User: The target is the ATP synthase epsilon chain from Hyphomicrobiales.

Target sequence: MADTMIFELVTPEKLLASAETDAVVIPAAEGEMTVMPDHAPTMTTVRPGMVKFKNHDGKEFQFLVFHGFADIQGNACTLLAETAVPIGEASDAIEHRIKALRKELDDASHREHKSAIEQMMNELTHLNETVFPG

Starting nanobody: QVQLVESGGGLVQAGGSLRLSCAASGFTVDDGITAWFRRAPGKEREFVAAISRRRSSTFYTDSVKGRFTISRDHAKNTVSLQMNSLRPEDTAVYYCAAIARPPGNRQLKLYWGQGTRVTVSA

The two are predicted to dock like this:
């Protein structure tokens, strides 16, 4: 029985995090998912949300990811995120994304397209409230 | 040193097929995660498909499920993307990416190919 696993967070620009940890929380497609050592092999998409883990020293790390996938194999979890930022930058990143969506909404001509943009804006607003309550 | 070279792009009519190939050097494709991304004109790069190390577990974005198949050829050290039932919205530059540890280095790195253009005409 393994007590720890390796979590690695990769973006197109760099390896953003690499840590030995006993659990990582990822924002999987079906909801928040806790990955622990000896997890069954799986691959899943990640939705916009927070990745959370503690390193060997017990220090907590949180990253905002927007889209990506996770490859979970035994005692390793590798998350490739199209965009990932540390928690200290998350509010700015969410706000910039919402501003871009608002502009896209103004240019949209079809009701279904407008509705999809509004749903994403609502999802990001809720995420921002979760990351920075109060 | 790790290098990825894509090939197989081109012009095809809607409903047609193309097979993209990603030739890897500097690591064995079994030892890394290989993925395809694409960038459509005026859009950000998006994930298309991935294949995990060793076990050949595969994953696809919803818009290509059932139409695209990712696979690897151990003898040629390549990863391929078979694209069937192509649509005009599949038009993009397709990029191969690999997540692997280079020999003698324990740190995982992300590598990119140069991209290959796919154009699907109506």
């Amino acid at each position: 029985m393994a007590d720890t696993m390796i979590f690695e967070l990769v973006t197109p620009e760099k390896l953003l995090a690499s840590a030995e940890t006993d659990a990582v929380v990822i924002p999987a497609a079906e909801g928040e998912m806790t990955v622990m050592p000896d997890h069954a092999p799986t691959m899943t998409t990640v939705r916009p949300g927070m990745v959370k883990f503690k390193n060997h020293d017990g220090k907590e790390f949180q990253f905002l990811v927007f889209h990506g996938f996770a490859d979970i194999q035994g005692n390793a979890c590798t998350l490739l995120a199209e965009t990932a930022v540390p928690i200290g930058e998350a509010s700015d990143a969410i706000e910039h994304r919402i501003k871009a969506l608002r502009k896209e909404l103004d240019d949209a001509s079809h009701r279904e397209h407008k509705s999809a943009i509004e749903q994403m804006m609502n999802e990001l607003t809720h995420l921002n409230e979760t990351v920075f309550p109060g | 040193q790790v290098q990825l070279v894509e090939s197989g792009g081109g012009l095809v009519q809607a409903g047609g097929s193309l097979r993209l190939s990603c030739a890897a050097s500097g690591f064995t494709v079994d030892d890394g995660i290989t993925a395809w991304f694409r960038r459509a004109p005026g859009k950000e790069r998006e994930f298309v498909a991935a294949i995990s190390r060793r076990r050949s577990s595969t994953f696809y974005t919803d818009s290509v499920k059932g139409r695209f198949t990712i696979s690897r050829d151990h003898a040629k050290n390549t990863v391929s993307l078979q694209m069937n039932s192509l649509r005009p919205e599949d038009t993009a530059v397709y990029y191969c990416a690999a997540i692997a540890r280079p020999p003698g280095n324990r740190q995982l790195k992300l590598y990119w190919g140069q991209g290959t253009r796919v154009t699907v005409s109506a």

Reply: All structures and outcomes discussed here are computed predictions, not measurements.

User: Numbering each chain sequentially, binder Ile99 rests on target Leu80, and binder Leu108 on target Glu8. Does Ile99Phe/Leu108Arg favour or disfavour binding?

Reply: It disfavours predicted binding, so the starting design remains the current lead. No reliable pose emerges. The larger side chains may crowd the interface, but neither can be singled out.

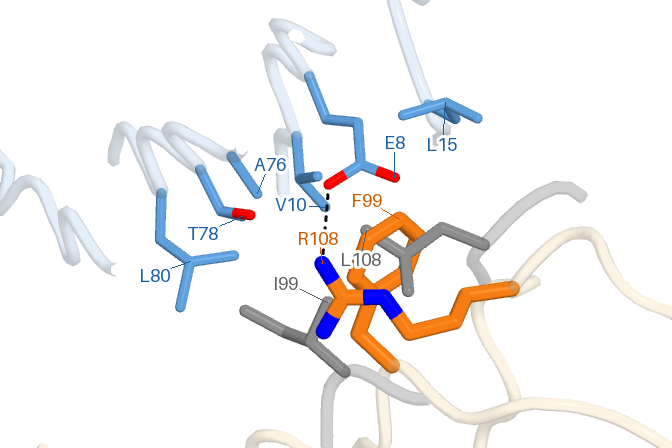
Ile99Phe/Leu108Arg, with old side chains gray, new ones orange, and target residues including Glu8, Thr78 and Leu80 blue. Each close-up shows one of several predicted models, with close polar atoms joined by dashes; the description keeps to bonds found in a majority of the models.

User: Binder Arg101 forms a salt bridge with target Glu8. Would Arg101Lys make a stronger or weaker candidate?

Reply: Neither; it is predicted to be about equivalent and is not kept. Lysine makes no lasting target contact, suggesting the bridge contributes little.

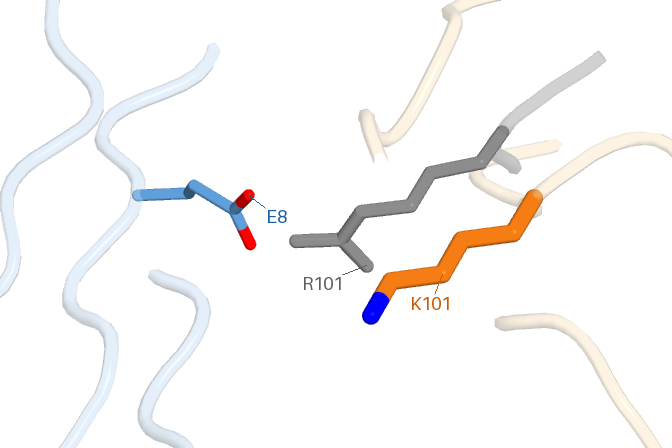
Arg101Lys with target Glu8.

User: Binder Ser52 hydrogen-bonds to target Gln73, and binder Thr58 grazes target Met43. What's the verdict on Ser52His/Thr58Trp?

Reply: Unfavourable: weaker predicted binding, so both are dropped. The variant cannot be placed confidently, perhaps because one or both rings need more room than the small hydroxyl-bearing residues do.

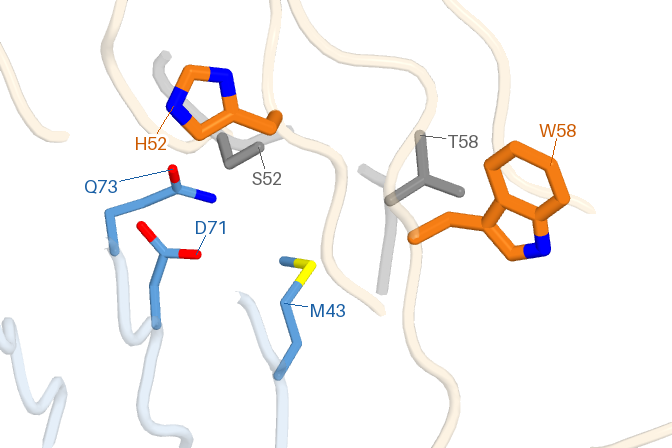
Ser52His/Thr58Trp with target Met43, Asp71 and Gln73.

User: Binder Arg55 has no stable contact, while binder Phe59 lies against target Met43, Thr44, Thr45 and Phe69. Briefly: Arg55Gly/Phe59Glu and binding?

Reply: The pair improves predicted binding and becomes the current lead. Binder Gly55 also lacks a partner. Binder Glu59 leaves target Phe69, keeps the other three contacts and hydrogen-bonds to the backbone of target Thr45. A polar group satisfying that strand's backbone could explain the gain, though the glycine may contribute.

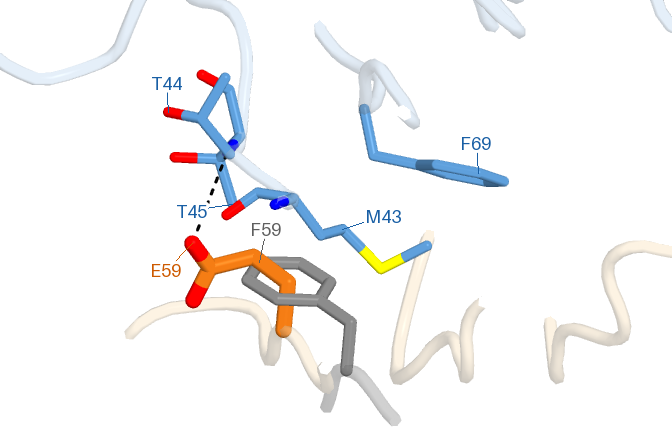
Phe59Glu with target Met43, Thr44, Thr45 and Phe69.

User: Binder Ala50 sits against target Met43 and Phe69. Binder Arg53 salt-bridges target Asp71 and hydrogen-bonds to target Thr78. Should Ala50Glu/Arg53Thr go into affinity maturation?

Reply: No; it is predicted to undermine binding severely, leaving no dependable pose. Burying a carboxylate against hydrophobic residues is probably costly, and threonine cannot replace arginine's charge.

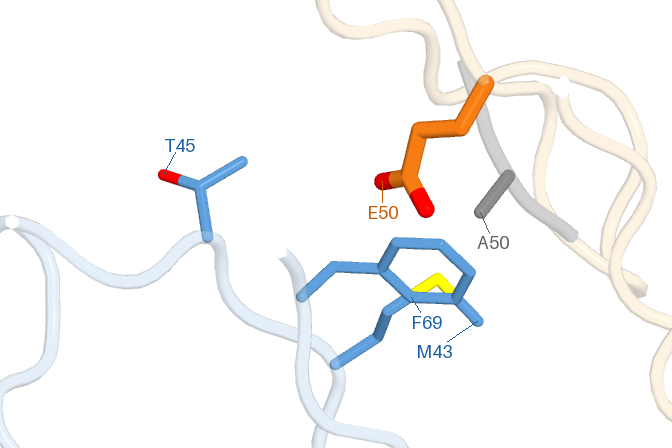
Ala50Glu with target Met43, Thr45 and Phe69.

User: Binder Gln107 touches target Leu15. True or false: the Gln107Glu variant binds less tightly than the current lead.

Reply: False; predicted binding is roughly equal, and the lead stands. The similarly shaped glutamate still touches target Leu15. Binder Trp112 loses its packing against target Pro12, apparently at little cost.

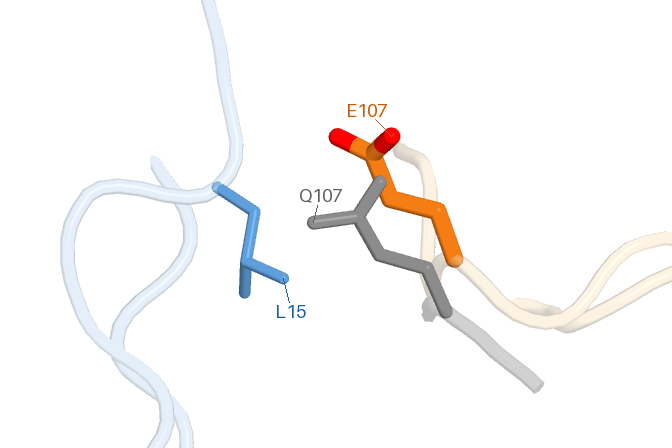
Gln107Glu with target Leu15.

User: Binder Glu59 lies along target Met43 to Thr45 with its backbone bond, while binder Ala100 has no steady partner. Does Glu59Phe/Ala100Leu favour or disfavour binding?

Reply: It strongly disfavours modelled binding and is discarded. The phenylalanine touches only target Thr45, the leucine finds no partner, and binder Ile99 loses target Thr78. Removing the hydrogen bond may hurt, but the leucine could also distort the binder's CDR3 loop.

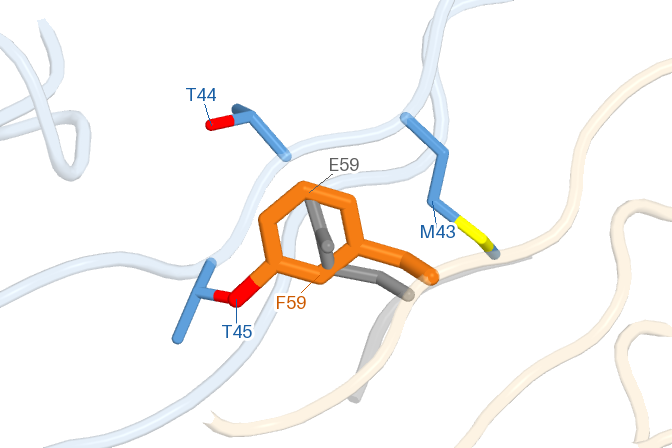
Glu59Phe with target Met43, Thr44 and Thr45.

User: Starting from the same contacts with target Met43 to Thr45, would Glu59Gln be stronger or weaker?

Reply: Neither; the predictions are about level, so glutamate stays. Glutamine covers the same three residues and bonds to the backbone of target Met43 instead. A negative charge therefore seems unnecessary here.

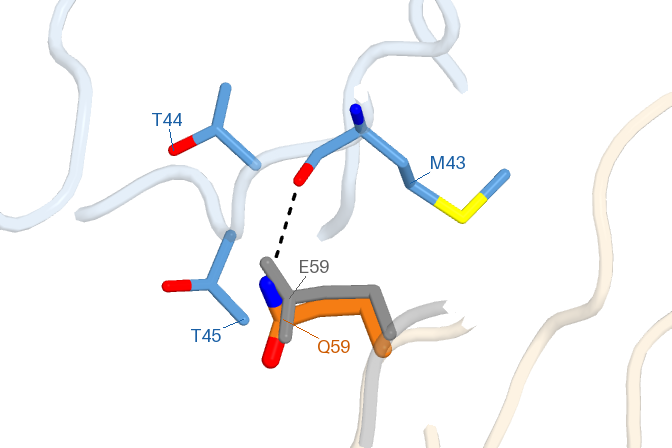
Glu59Gln with target Met43, Thr44 and Thr45.

User: Binder Ile33 nestles against target Phe69, Asp71 and Thr78, and binder Leu108 meets target Glu8. What's the verdict on Ile33His/Leu108Ser?

Reply: Unfavourable: much weaker predicted binding, and neither is kept. There is no trustworthy pose to inspect. Both edits replace hydrophobic side chains with polar ones, so lost packing at either site is plausible.

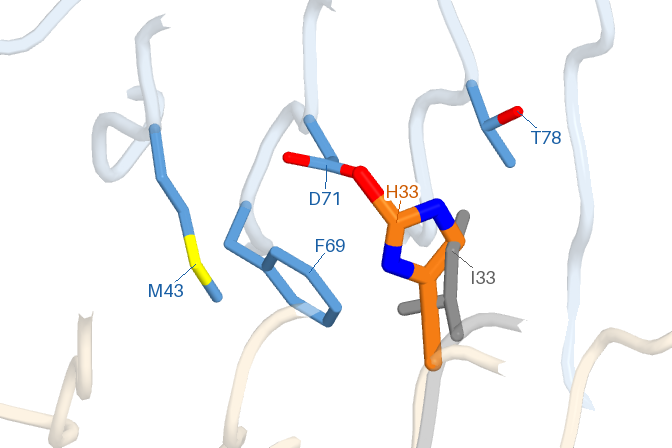
Ile33His with target Met43, Phe69, Asp71 and Thr78.

User: Binder Glu59 contacts target Met43 to Thr45, and binder Leu108 contacts target Glu8. Briefly: Glu59Thr/Leu108Glu and binding?

Reply: No real predicted effect, so the lead is unchanged. Threonine keeps the three contacts without the backbone bond, while binder Glu108 sits near the like-charged target Glu8. Binder Arg53 and Arg101 lose their salt bridges, but binder Ser52 gains packing on target Met43, and binder Ile99 on target Val10. These changes may cancel, or the charges may matter little.

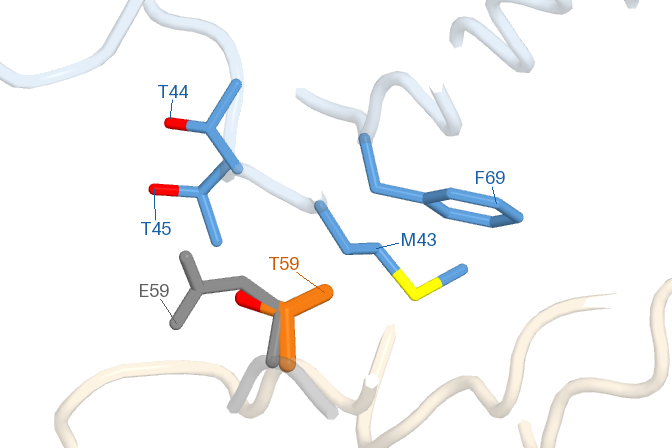
Glu59Thr with target Met43, Thr44, Thr45 and Phe69.

User: Glu59Arg also replaces the binder glutamate lying along target Met43 to Thr45. Should it go into affinity maturation?

Reply: No; it is expected to weaken binding. Arginine touches target Met43 and bonds to its backbone, but gives up target Thr44 and Thr45. It may be too long to lie along the strand, or its positive charge may be unsuitable.

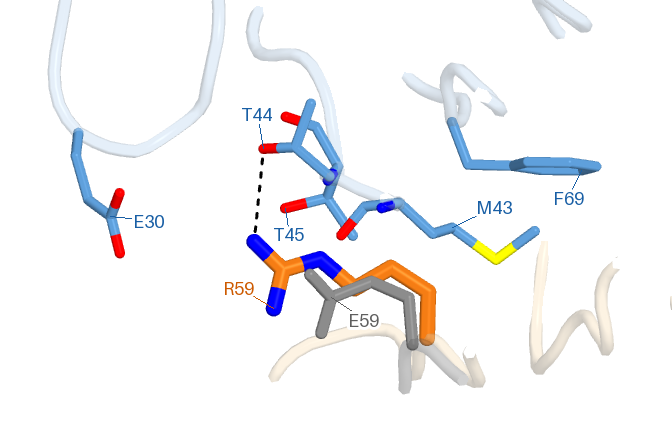
Glu59Arg with target Glu30, Met43, Thr44, Thr45 and Phe69.

User: Binder Ala50 meets target Met43 and Phe69, while binder Ser52 now only brushes target Met43, Asp71 and Gln73. True or false: Ala50Val/Ser52Ile binds less tightly than the current lead.

Reply: True; it is predicted to bind far less tightly and is set aside. No convincing pose appears. Every variant enlarging either position fares worse, which suggests limited space, although neither position is tested alone.

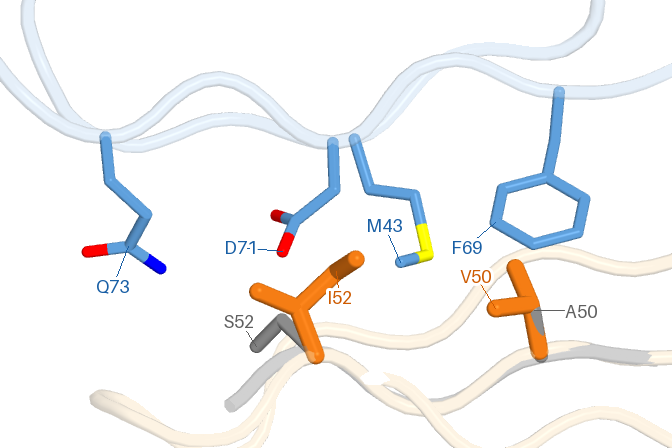
Ala50Val/Ser52Ile laid onto the earlier design's pose, with target Met43, Phe69, Asp71 and Gln73.

User: Binder Thr58 skims target Met43, and binder Leu110 rests on target Val10 and Pro12. Does Thr58Leu/Leu110His favour or disfavour binding?

Reply: It heavily disfavours computed binding, so the lead holds. Binder Leu58 has no stable contact, binder His110 keeps only target Val10, and binder Glu59 loses its bond to target Thr45. Histidine may be too polar for this patch, or the new leucine may disturb its neighbour.

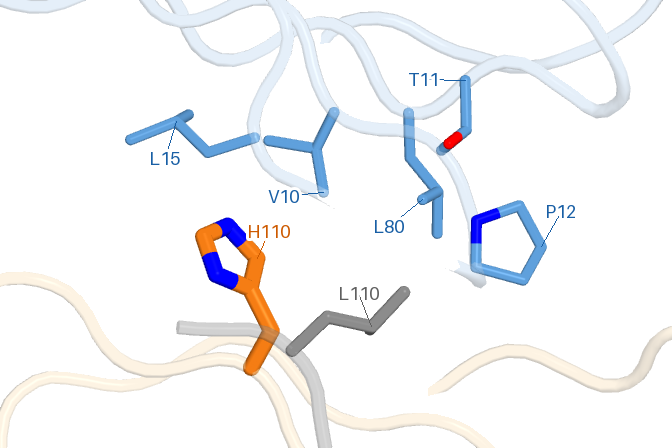
Leu110His with target Val10, Thr11, Pro12, Leu15 and Leu80.

User: Binder Leu108 leans on target Glu8. Would Leu108Arg alone make a stronger or weaker candidate?

Reply: Weaker, by prediction, so leucine stays. Arginine salt-bridges target Glu8 and hydrogen-bonds to target Thr78, and binder Ile99 gains target Val10. Binder Arg101 loses its own bridge to target Glu8, but other variants tolerate that loss, so the contacts do not explain the decline.

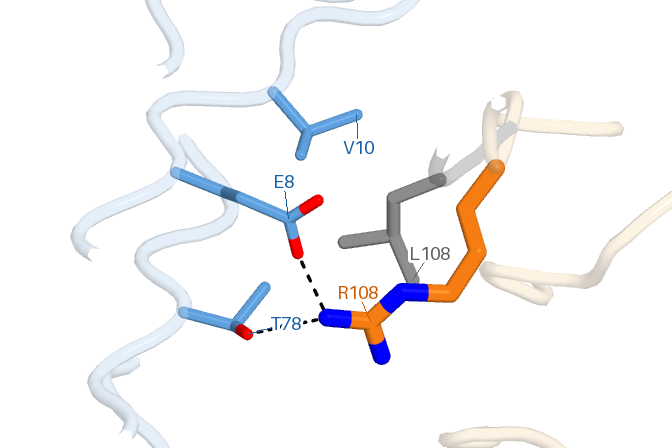
Leu108Arg with target Glu8, Val10 and Thr78.

User: Binder Leu110 touches target Val10 and Pro12. What's the verdict on Leu110Val?

Reply: Favourable: stronger predicted binding, making this the current lead. Valine touches only target Val10, while binder Phe37 and Ile99 both gain contact with target Phe69. Binder Arg53 loses its bridge to target Asp71, and binder Ile99 leaves target Thr78. The shorter hydrophobic side chain may let the binder settle more snugly around that target ring.

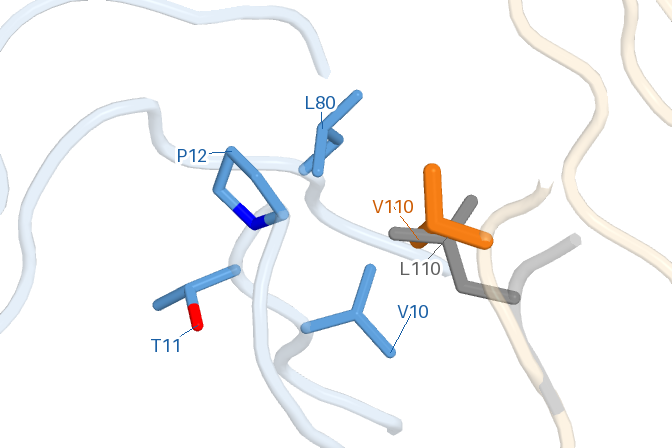
Leu110Val with target Val10, Thr11, Pro12 and Leu80.

User: Which design is best overall?

Reply: The one carrying Arg55Gly/Phe59Glu/Leu110Val. It is predicted to bind far better than the start, with moderate confidence in the modelled interface.

Final sequence: QVQLVESGGGLVQAGGSLRLSCAASGFTVDDGITAWFRRAPGKEREFVAAISRRGSSTEYTDSVKGRFTISRDHAKNTVSLQMNSLRPEDTAVYYCAAIARPPGNRQLKVYWGQGTRVTVSA

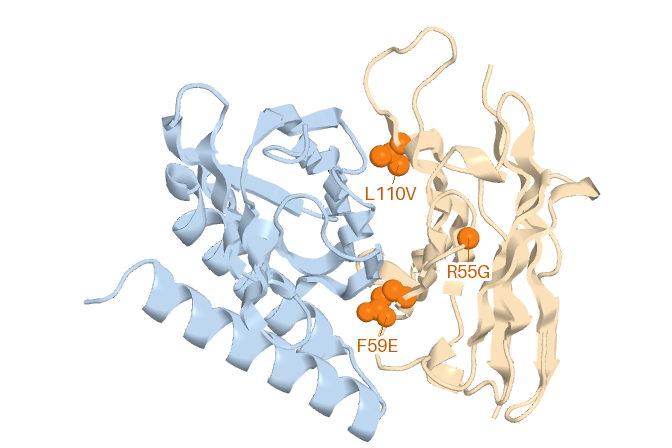
The final complex, with the target pale blue, the binder pale orange and side chains that differ from the start as orange spheres.

User: What does this target want from a binder?

Reply: The predictions favour close hydrophobic packing on the target's strands. Binder Ile33, Ala35, Phe37, Phe47, Ala50 and Ile99 gather around target Phe69, while binder Leu108 and Val110 cover target Val10 and binder Trp112 covers target Pro12. The clearest single preference is for compact valine over leucine at binder position 110.

At binder position 59, they favour a small or medium polar residue lying along target Met43 to Thr45. Glutamate and glutamine do about equally well, as does threonine in a paired edit, whereas arginine does worse. Salt bridges to target Glu8 and Asp71 appear dispensable, and arginine at binder position 108 is disfavoured despite forming one.

From paired edits only, the predictions also favour keeping binder positions 50, 52, 58 and 100 small, and avoiding histidine in place of the hydrophobic residues at binder positions 33 and 110.